Q: An aspartate sits in a loop near the start of the bacterial toxin CcdB, with a leucine and a glutamate just after it. That protein is the target, and the binder is a nanobody.

The target sequence is: MAQFDIYKTDLELAPLLLEVQSNLLSGLDTKVVIPLIENKKSTPEQLARLHPIVNIEGTEYIIRTAELGAVPKSLLTNKVSNIEDQYRQKIIDALDFLILGF

The starting nanobody is: QVQLQESGGGLVQSGGSLRLSCAASRNIDILNIVGWYRQAPGNQRELVASILGSWFKTYVDSVKGRFTISRDIAENTVYLQMNSLNPEDTAVYYCKGSRYTDTSVNRYWGKGTQVTVSS

Backbone model:
Amino acid sequence: MAQFDIYKTDLELAPLLLEVQSNLLSGLDTKVVIPLIENKKSTPEQLARLHPIVNIEGTEYIIRTAELGAVPKSLLTNKVSNIEDQYRQKIIDALDFLILGF
Amino acid sequence: QVQLQESGGGLVQSGGSLRLSCAASRNIDILNIVGWYRQAPGNQRELVASILGSWFKTYVDSVKGRFTISRDIAENTVYLQMNSLNPEDTAVYYCKGSRYTDTSVNRYWGKGTQVTVSS
């Protein structure tokens, strides 16, 4: 359970969830997450700064930053990976763009 | 104990609309994820739309722009609005809900509602 962890959900074809809640707030009953969808060539995504593309175990995903929301922490149990080492700054930049405009 | 009850299916002409409902029995707390599935004769059950919480919605490509999933928290009900229906949408539609607790995931299926789209 750490910031930038990637989780699978219970639904087939449902998005992966990226946890972006600060580790300092790990005691809260909810976590802020961002849904990730596969980058399919039939899905045009042109907002690379707001919705960065990341590679997770060979598959490209779009981080849908503008669609962030809170989920119960109990939903975050099936960890797939953590992407902090490669993508921390990209994700932080996307959140800053969303929230602060810069 | 918890049951999901679909309603709103029926016969409709091509181009028409239907609104399906999936109500959890009693005043149970929020299902964390709800999905609508469909199964046509001879096919596997396939996911059509899902909603995470009350906000993140996913659709398969064949229904994007025509179907809308939504929730009514006050009625504890999830809906599927189906517009511009065509005969390929004919199927039994099922809802599935998942509720996460500290120790388990409880999964519920509805019994299904028939949607038939005539040409």

How should I read the trials?

A: Every structure and every effect on binding described here is a computed prediction, not a measurement. Each trial makes replacements in the nanobody and is compared with the baseline, the best design up to that point. Residues are numbered sequentially along each chain, without an antibody numbering scheme. CDR1, CDR2 and CDR3 are the nanobody's binding loops.

Q: How do valine 34 to methionine in CDR1 and phenylalanine 56 to valine in CDR2 affect the favourability of binding?

A: It is predicted to go down. Neither the starting design nor this variant has a reliable placement on the target, so the comparison is uncertain and contacts cannot explain it. The baseline stays.

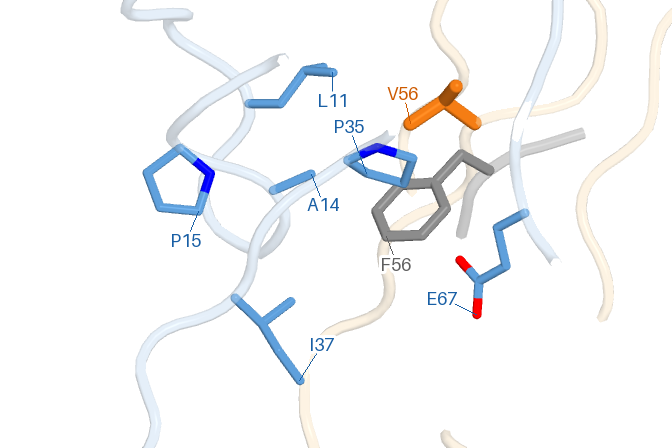
Phenylalanine 56 to valine is shown with target Leu11, Ala14, Pro35 and Glu67, with the old side chain gray, the new one orange and target residues blue. These views use one predicted model apiece and draw its polar contacts as dashes; the text follows the consensus of the predictions, so the two can differ.

Q: Are glycine 35 to proline in CDR1 and phenylalanine 56 to methionine likely to make the binder stickier?

A: No, it is predicted to be less sticky, again without a trustworthy pose. Proline restricts the backbone and methionine gives up an aromatic ring, but either could be responsible. Both are dropped.

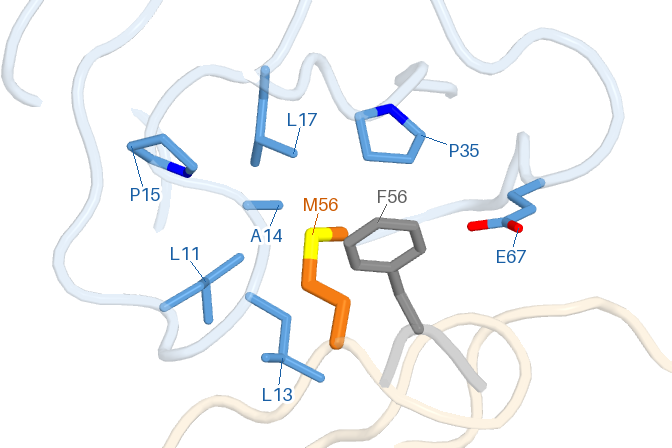
Phenylalanine 56 to methionine is shown with target Leu11, Ala14, Pro35 and Glu67.

Q: Should isoleucine 33 to tyrosine in CDR1 and tyrosine 100 to histidine in CDR3 go into affinity maturation?

A: No; they are predicted to undermine binding. One side chain grows and the other shrinks, but with the placement unresolved, neither can be tied to a lost contact.

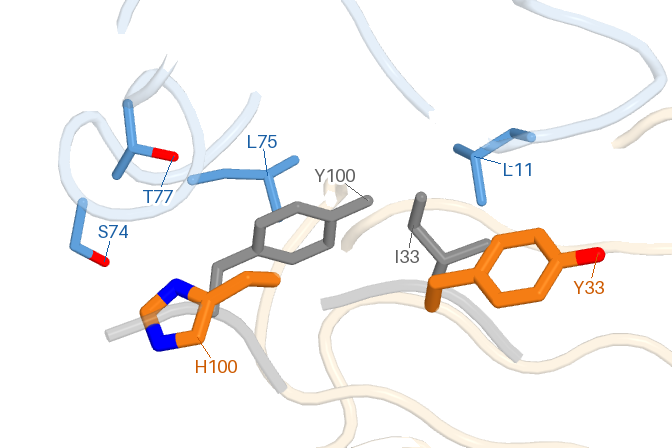
Tyrosine 100 to histidine and isoleucine 33 to tyrosine are shown with target Leu11, Ser74 and Leu75, the old binder laid onto the new pose.

Q: How would phenylalanine 56 to tyrosine, with serine 98 to valine in CDR3, change engagement with the target?

A: Predicted engagement is about the same, and the baseline stays. Tyrosine preserves the aromatic ring, which may make it a mild change, though a tie between two uncertainly placed designs says little.

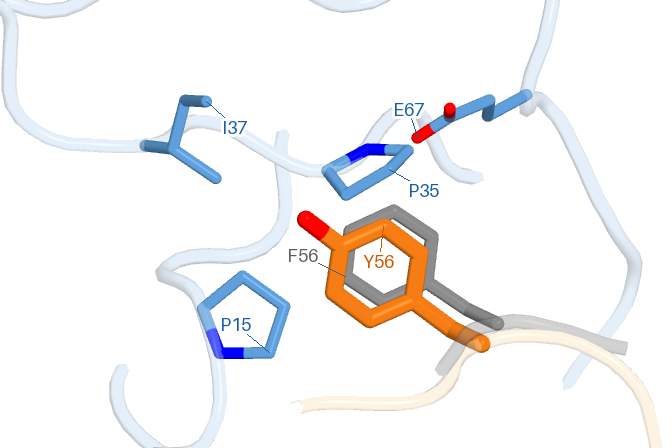
Phenylalanine 56 to tyrosine is shown with target Pro15, Pro35, Ile37 and Glu67.

Q: What is the verdict on isoleucine 33 to arginine, with serine 50 to aspartate in CDR2?

A: Unfavourable; predicted binding goes down. Both add charges, which are costly to bury without a partner, but there is no dependable pose to show whether that happens.

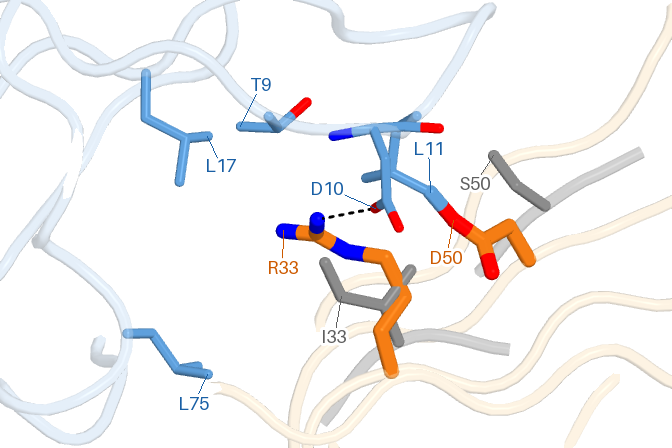
Isoleucine 33 to arginine and serine 50 to aspartate are shown with target Asp10, Leu11, Leu17 and Leu75.

Q: What do aspartate 102 to phenylalanine and valine 105 to asparagine, both in CDR3, do to the favourability of binding?

A: They lower it in the prediction and are set aside. The placement remains too uncertain to offer a reason.

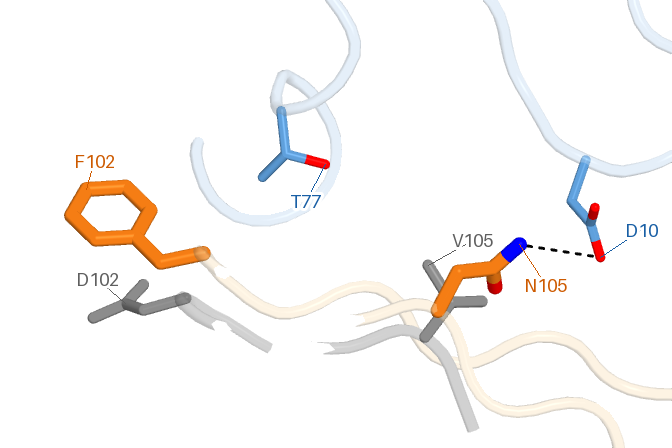
Aspartate 102 to phenylalanine and valine 105 to asparagine are shown with target Asp10 and Thr77, the old binder laid onto the new pose.

Q: Would phenylalanine 56 to arginine and tyrosine 100 to histidine make the binder stickier?

A: No, less sticky is the expectation. Both trade a large, fairly nonpolar ring for something more polar, though no reliable contacts connect that to the decline. The baseline stays.

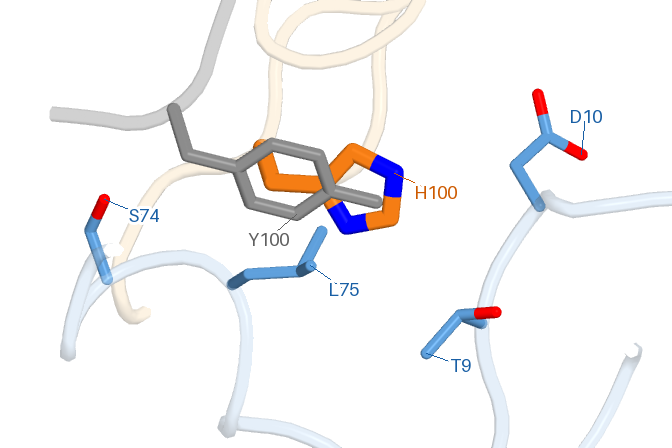
Tyrosine 100 to histidine is shown with target Thr9, Asp10, Ser74 and Leu75.

Q: Do isoleucine 33 to valine, and leucine 52 to tyrosine in CDR2, belong in affinity maturation?

A: No; they seem to weaken modelled binding. The nanobody still has no settled position, so the cause is unclear.

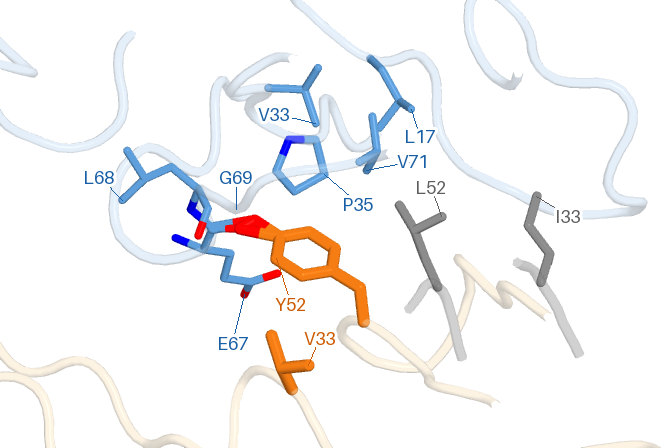
Leucine 52 to tyrosine and isoleucine 33 to valine are shown with target Leu17, Pro35, Glu67 and Val71.

Q: How would asparagine 32 to aspartate in CDR1 and serine 54 to aspartate in CDR2 change engagement?

A: They strengthen predicted engagement, and both enter the baseline. A credible pose now appears, in which the binder's Asp32 rests against target Leu75 and its Asp54 makes no lasting contact. An acid beside a leucine is no obvious match, so the contacts do not explain the gain, and neither replacement can take sole credit.

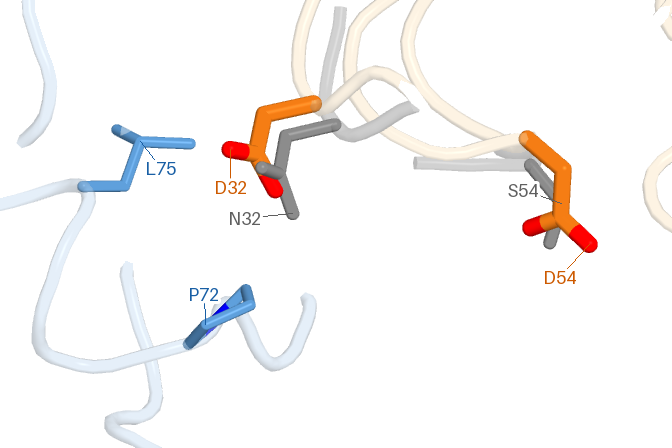
Asparagine 32 to aspartate and serine 54 to aspartate are shown with target Pro72 and Leu75.

Q: What verdict would you give serine 98 to arginine with valine 105 to asparagine?

A: Unfavourable; predicted binding falls and the pose becomes unreliable. In the baseline, Ser98 sits against target Asp10 and hydrogen-bonds to it, while Val105 only grazes it. Arginine offers a complementary charge, but may be too long for a spot that serine fits. Asn105 could also contribute.

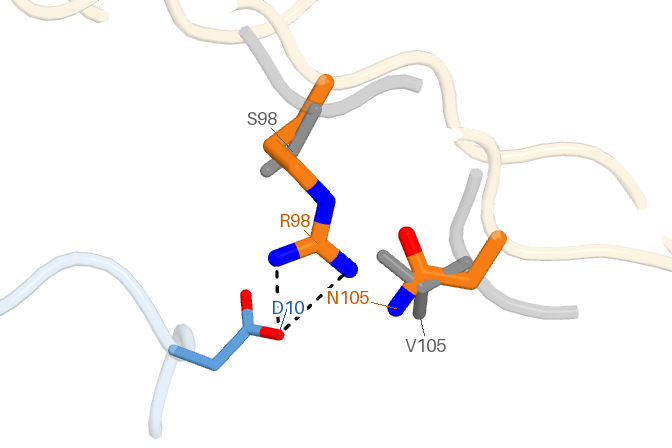
Serine 98 to arginine and valine 105 to asparagine are shown with target Asp10.

Q: How is the favourability of binding affected by leucine 52 to tyrosine and tyrosine 100 to arginine?

A: It drops sharply in the prediction, and no dependable pose survives. The baseline's Leu52 lies against target Leu17 and Val71. Its Tyr100 contacts target Asp10, Ser74 and Leu75, hydrogen-bonding to the Asp10 backbone and, through its own backbone, to Ser74. Tyrosine may crowd the first spot, and arginine may fit the second poorly. Neither is kept.

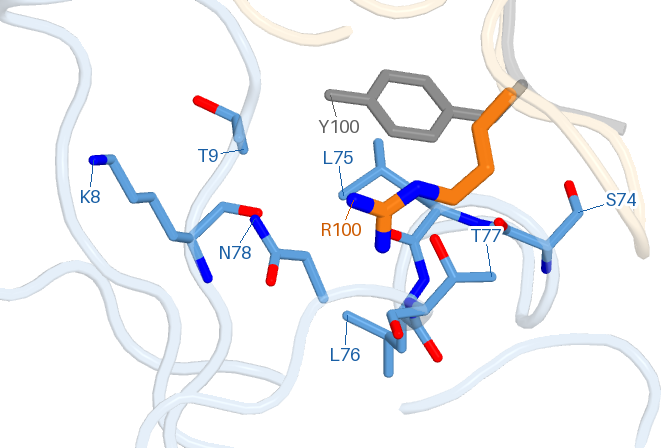
Tyrosine 100 to arginine is shown with target Thr9, Ser74, Leu75 and Thr77, the variant laid onto the earlier design's pose.

Q: Is the binder likely to be stickier with tyrosine 100 to leucine and arginine 107 to threonine, both in CDR3?

A: No, it is predicted to be far less sticky, with its placement in doubt. The baseline's Arg107 forms a salt bridge with target Asp10, while its Tyr100 bonds to that residue's backbone. Leucine has no hydroxyl and threonine has no charge, so the pair plausibly loosens two holds on the same aspartate.

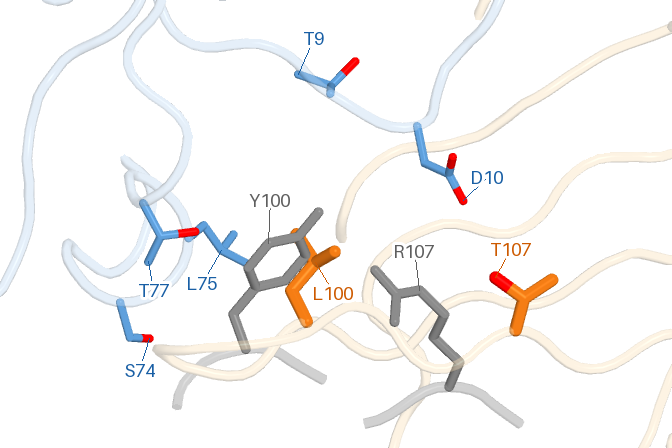
Tyrosine 100 to leucine and arginine 107 to threonine are shown with target Asp10, Ser74 and Leu75.

Q: Should leucine 52 to isoleucine and arginine 107 to glutamine go into affinity maturation?

A: Optional; predicted binding is about the same, so the baseline stays. The binder's Ile52 keeps target Val71 but loses Leu17, and its Phe56 leaves target Ile37 and Glu67. Gln107 replaces the salt bridge to target Asp10 with a hydrogen bond, which suggests that a long neutral donor can stand in for the charge.

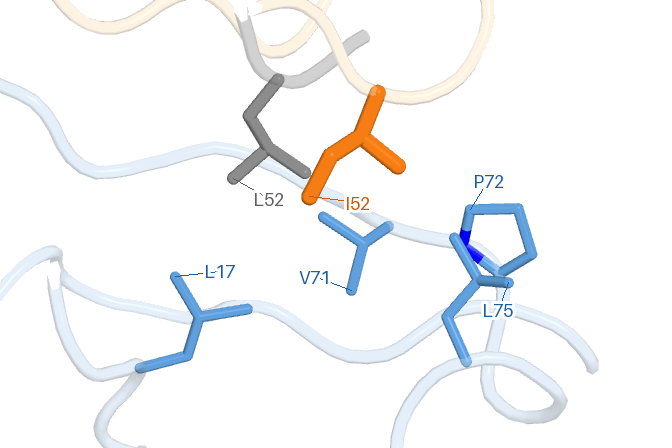
Leucine 52 to isoleucine is shown with target Leu17, Val71, Pro72 and Leu75.

Q: What would valine 34 to alanine and leucine 52 to phenylalanine do to engagement?

A: They greatly weaken predicted engagement and leave the pose uncertain. The baseline's Val34 only brushes target Leu11, whereas its Leu52 nestles against target Leu17 and Val71. Every trial so far with a ring at 52 has fared worse, hinting at limited room, but each includes a second replacement. Here alanine might also unsettle the nanobody's fold.

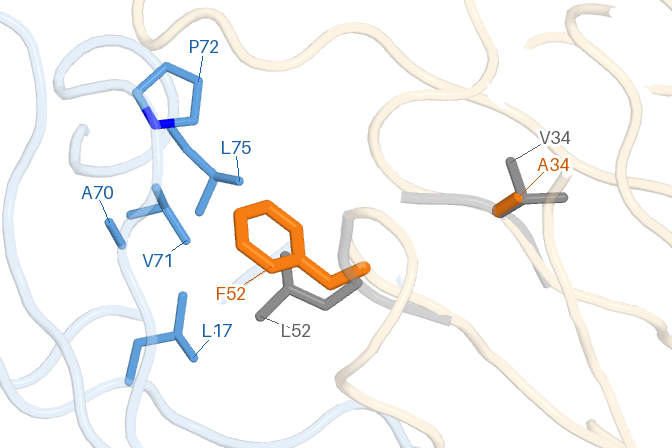
Leucine 52 to phenylalanine and valine 34 to alanine are shown with target Leu17, Val71 and Leu75, the variant laid onto the earlier design's pose.

Q: What is your verdict on aspartate 32 to leucine and aspartate 102 to threonine?

A: Favourable; predicted binding rises greatly, and both join the baseline. Where the binder's Asp32 met only target Leu75, Leu32 also reaches Pro72, putting a hydrocarbon side chain on a nonpolar patch. Position 102 goes from skimming target Ser74 to skimming Thr77 as well. The contacts point toward Leu32, though the trial does not isolate it.

Neighbours shift too. The binder's Leu52 gains target Leu11 and Leu75, its Ile33 trades target Thr9 and Leu75 for Asp10, and its Phe56 leaves target Pro15.

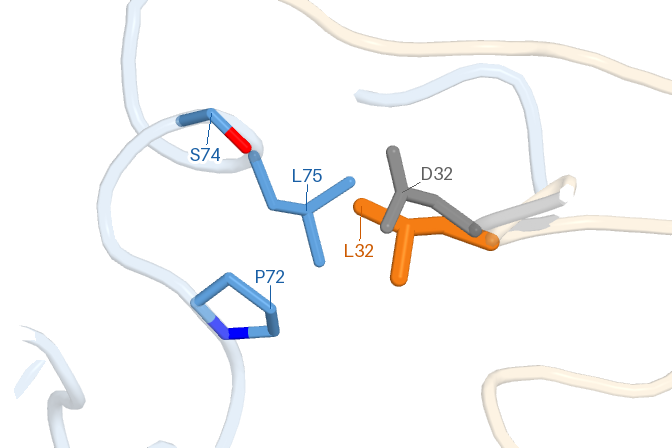
Aspartate 32 to leucine is shown with target Pro72, Ser74 and Leu75.

Q: How do glycine 53 to leucine in CDR2 and arginine 99 to glutamate in CDR3 affect the favourability of binding?

A: It is predicted to go up, and both are carried forward. The binder's Gly53 has no steady contact, but Leu53 covers target Val71 and Pro72, while the neighbouring Leu52 lets go of Val71. Wider nonpolar coverage is a plausible reason. Position 99 stays clear of the target with either side chain, though its charge reversal could act indirectly.

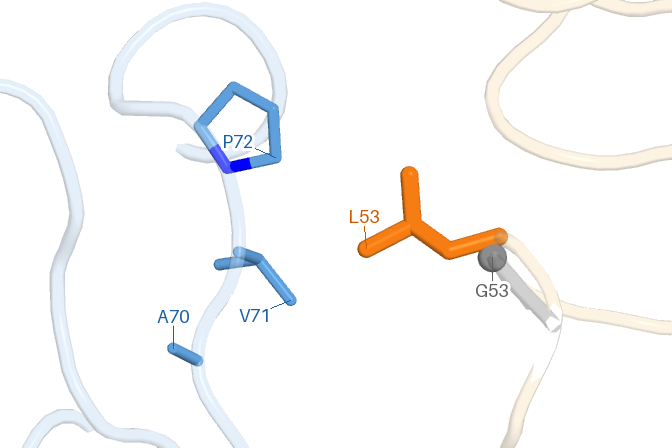
Glycine 53 to leucine is shown with target Ala70, Val71 and Pro72.

Q: Are leucine 53 to tyrosine and phenylalanine 56 to asparagine likely to make the binder stickier?

A: No, it is expected to be much less sticky. The binder's Tyr53 keeps target Pro72 but loses Val71. Its Phe56 lies against target Leu11, Ala14, Pro35 and Glu67, whereas the small, polar Asn56 loses Ala14 and only grazes the rest, probably leaving that surface poorly filled.

The binder's Ile33 and Leu52 regain target Leu75 and Val71 respectively, and its Trp55 hydrogen-bonds to the target's Ala70 backbone. These gains evidently do not compensate, and the baseline stays.

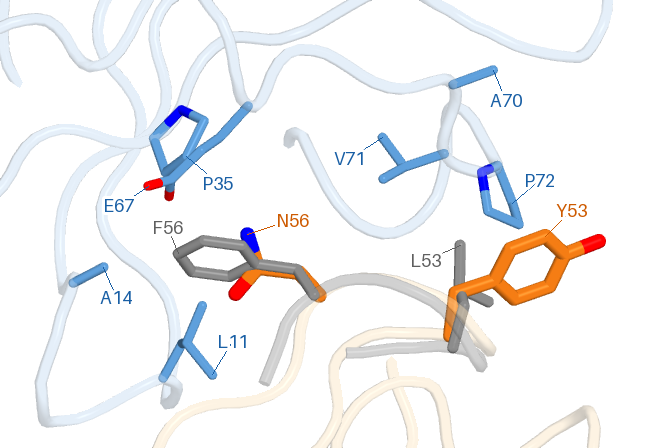
Phenylalanine 56 to asparagine and leucine 53 to tyrosine are shown with target Leu11, Ala14, Pro35, Glu67, Val71 and Pro72.

Q: Should tyrosine 59 to glutamate in CDR2 and tyrosine 100 to phenylalanine go into affinity maturation?

A: No; they appear to undermine predicted binding. Position 59 lightly touches target Leu13 either way. The binder's Phe100 keeps target Leu75 but loses Ser74 and the hydrogen bond to the Asp10 backbone. That suggests the tyrosine hydroxyl matters, although the new charge at 59 may share the blame.

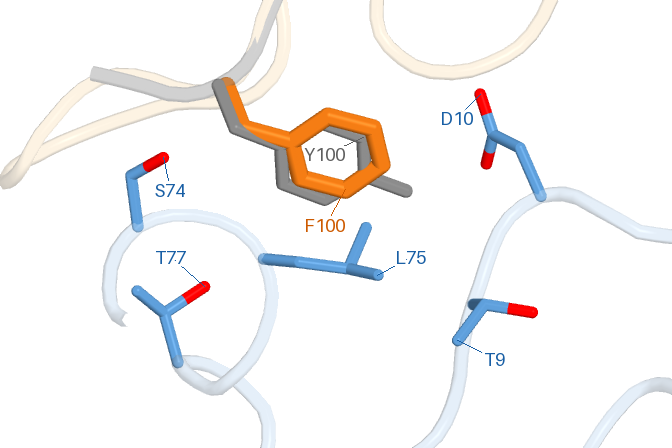
Tyrosine 100 to phenylalanine is shown with target Asp10, Ser74 and Leu75.

Q: How would serine 98 to alanine and tyrosine 100 to isoleucine change engagement?

A: They weaken it greatly in the prediction, and the pose is no longer trustworthy. Both remove hydroxyls, so neither side chain can repeat the baseline's hydrogen bonds to target Asp10. Isoleucine also gives up the ring that lies by target Ser74 and Leu75. These combined losses probably explain the fall, and neither replacement is kept.

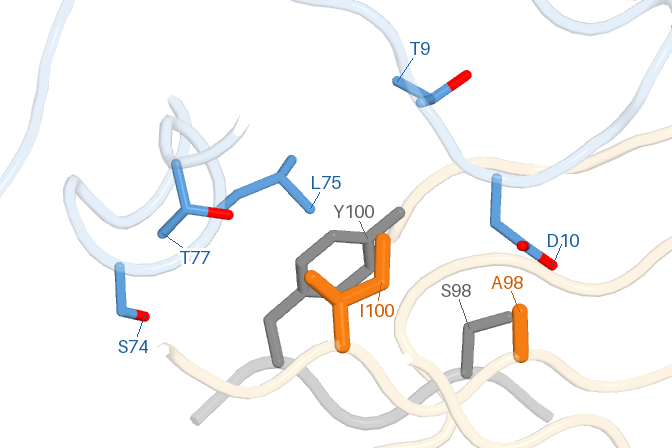
Tyrosine 100 to isoleucine and serine 98 to alanine are shown with target Asp10, Ser74 and Leu75.

Q: Which design comes out best overall?

A: It is the baseline carrying Leu32, Leu53, Asp54, Glu99 and Thr102. It is predicted to bind far better than the start, and its modelled interface is confident.

Its sequence is: QVQLQESGGGLVQSGGSLRLSCAASRNIDILLIVGWYRQAPGNQRELVASILLDWFKTYVDSVKGRFTISRDIAENTVYLQMNSLNPEDTAVYYCKGSEYTTTSVNRYWGKGTQVTVSS

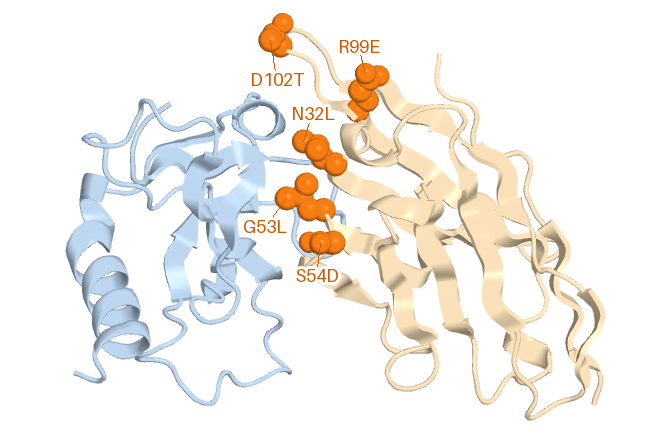
The whole final complex is shown with the target pale blue, the binder pale orange and the side chains that differ from the start as orange spheres.

Q: What does this target want from a binder?

A: The predictions favour hydrogen-bond donors around target Asp10: a small hydroxyl at binder position 98, tyrosine at 100, and arginine at 107, where glutamine also seems tolerated. The binder's framework Tyr37 adds a hydrogen bond to target Glu12.

Beside these, they favour nonpolar coverage. Binder leucines at 32, 52 and 53 together cover target Leu11, Val71, Pro72 and Leu75, with binder Ile33 against target Asp10 and Leu11. An aromatic ring at binder position 56 spans target Leu11, Ala14, Pro35 and Glu67. The binder's Trp55 meets target Leu68 and Gly69, and its Leu47 and Thr58 meet target Leu13, though none of those binder positions is varied.

The predictions argue against rings at 52 or 53, non-aromatic side chains at 56, arginine or alanine at 98, and giving up Tyr100. Because every trial pairs two replacements, each of these preferences remains an inference.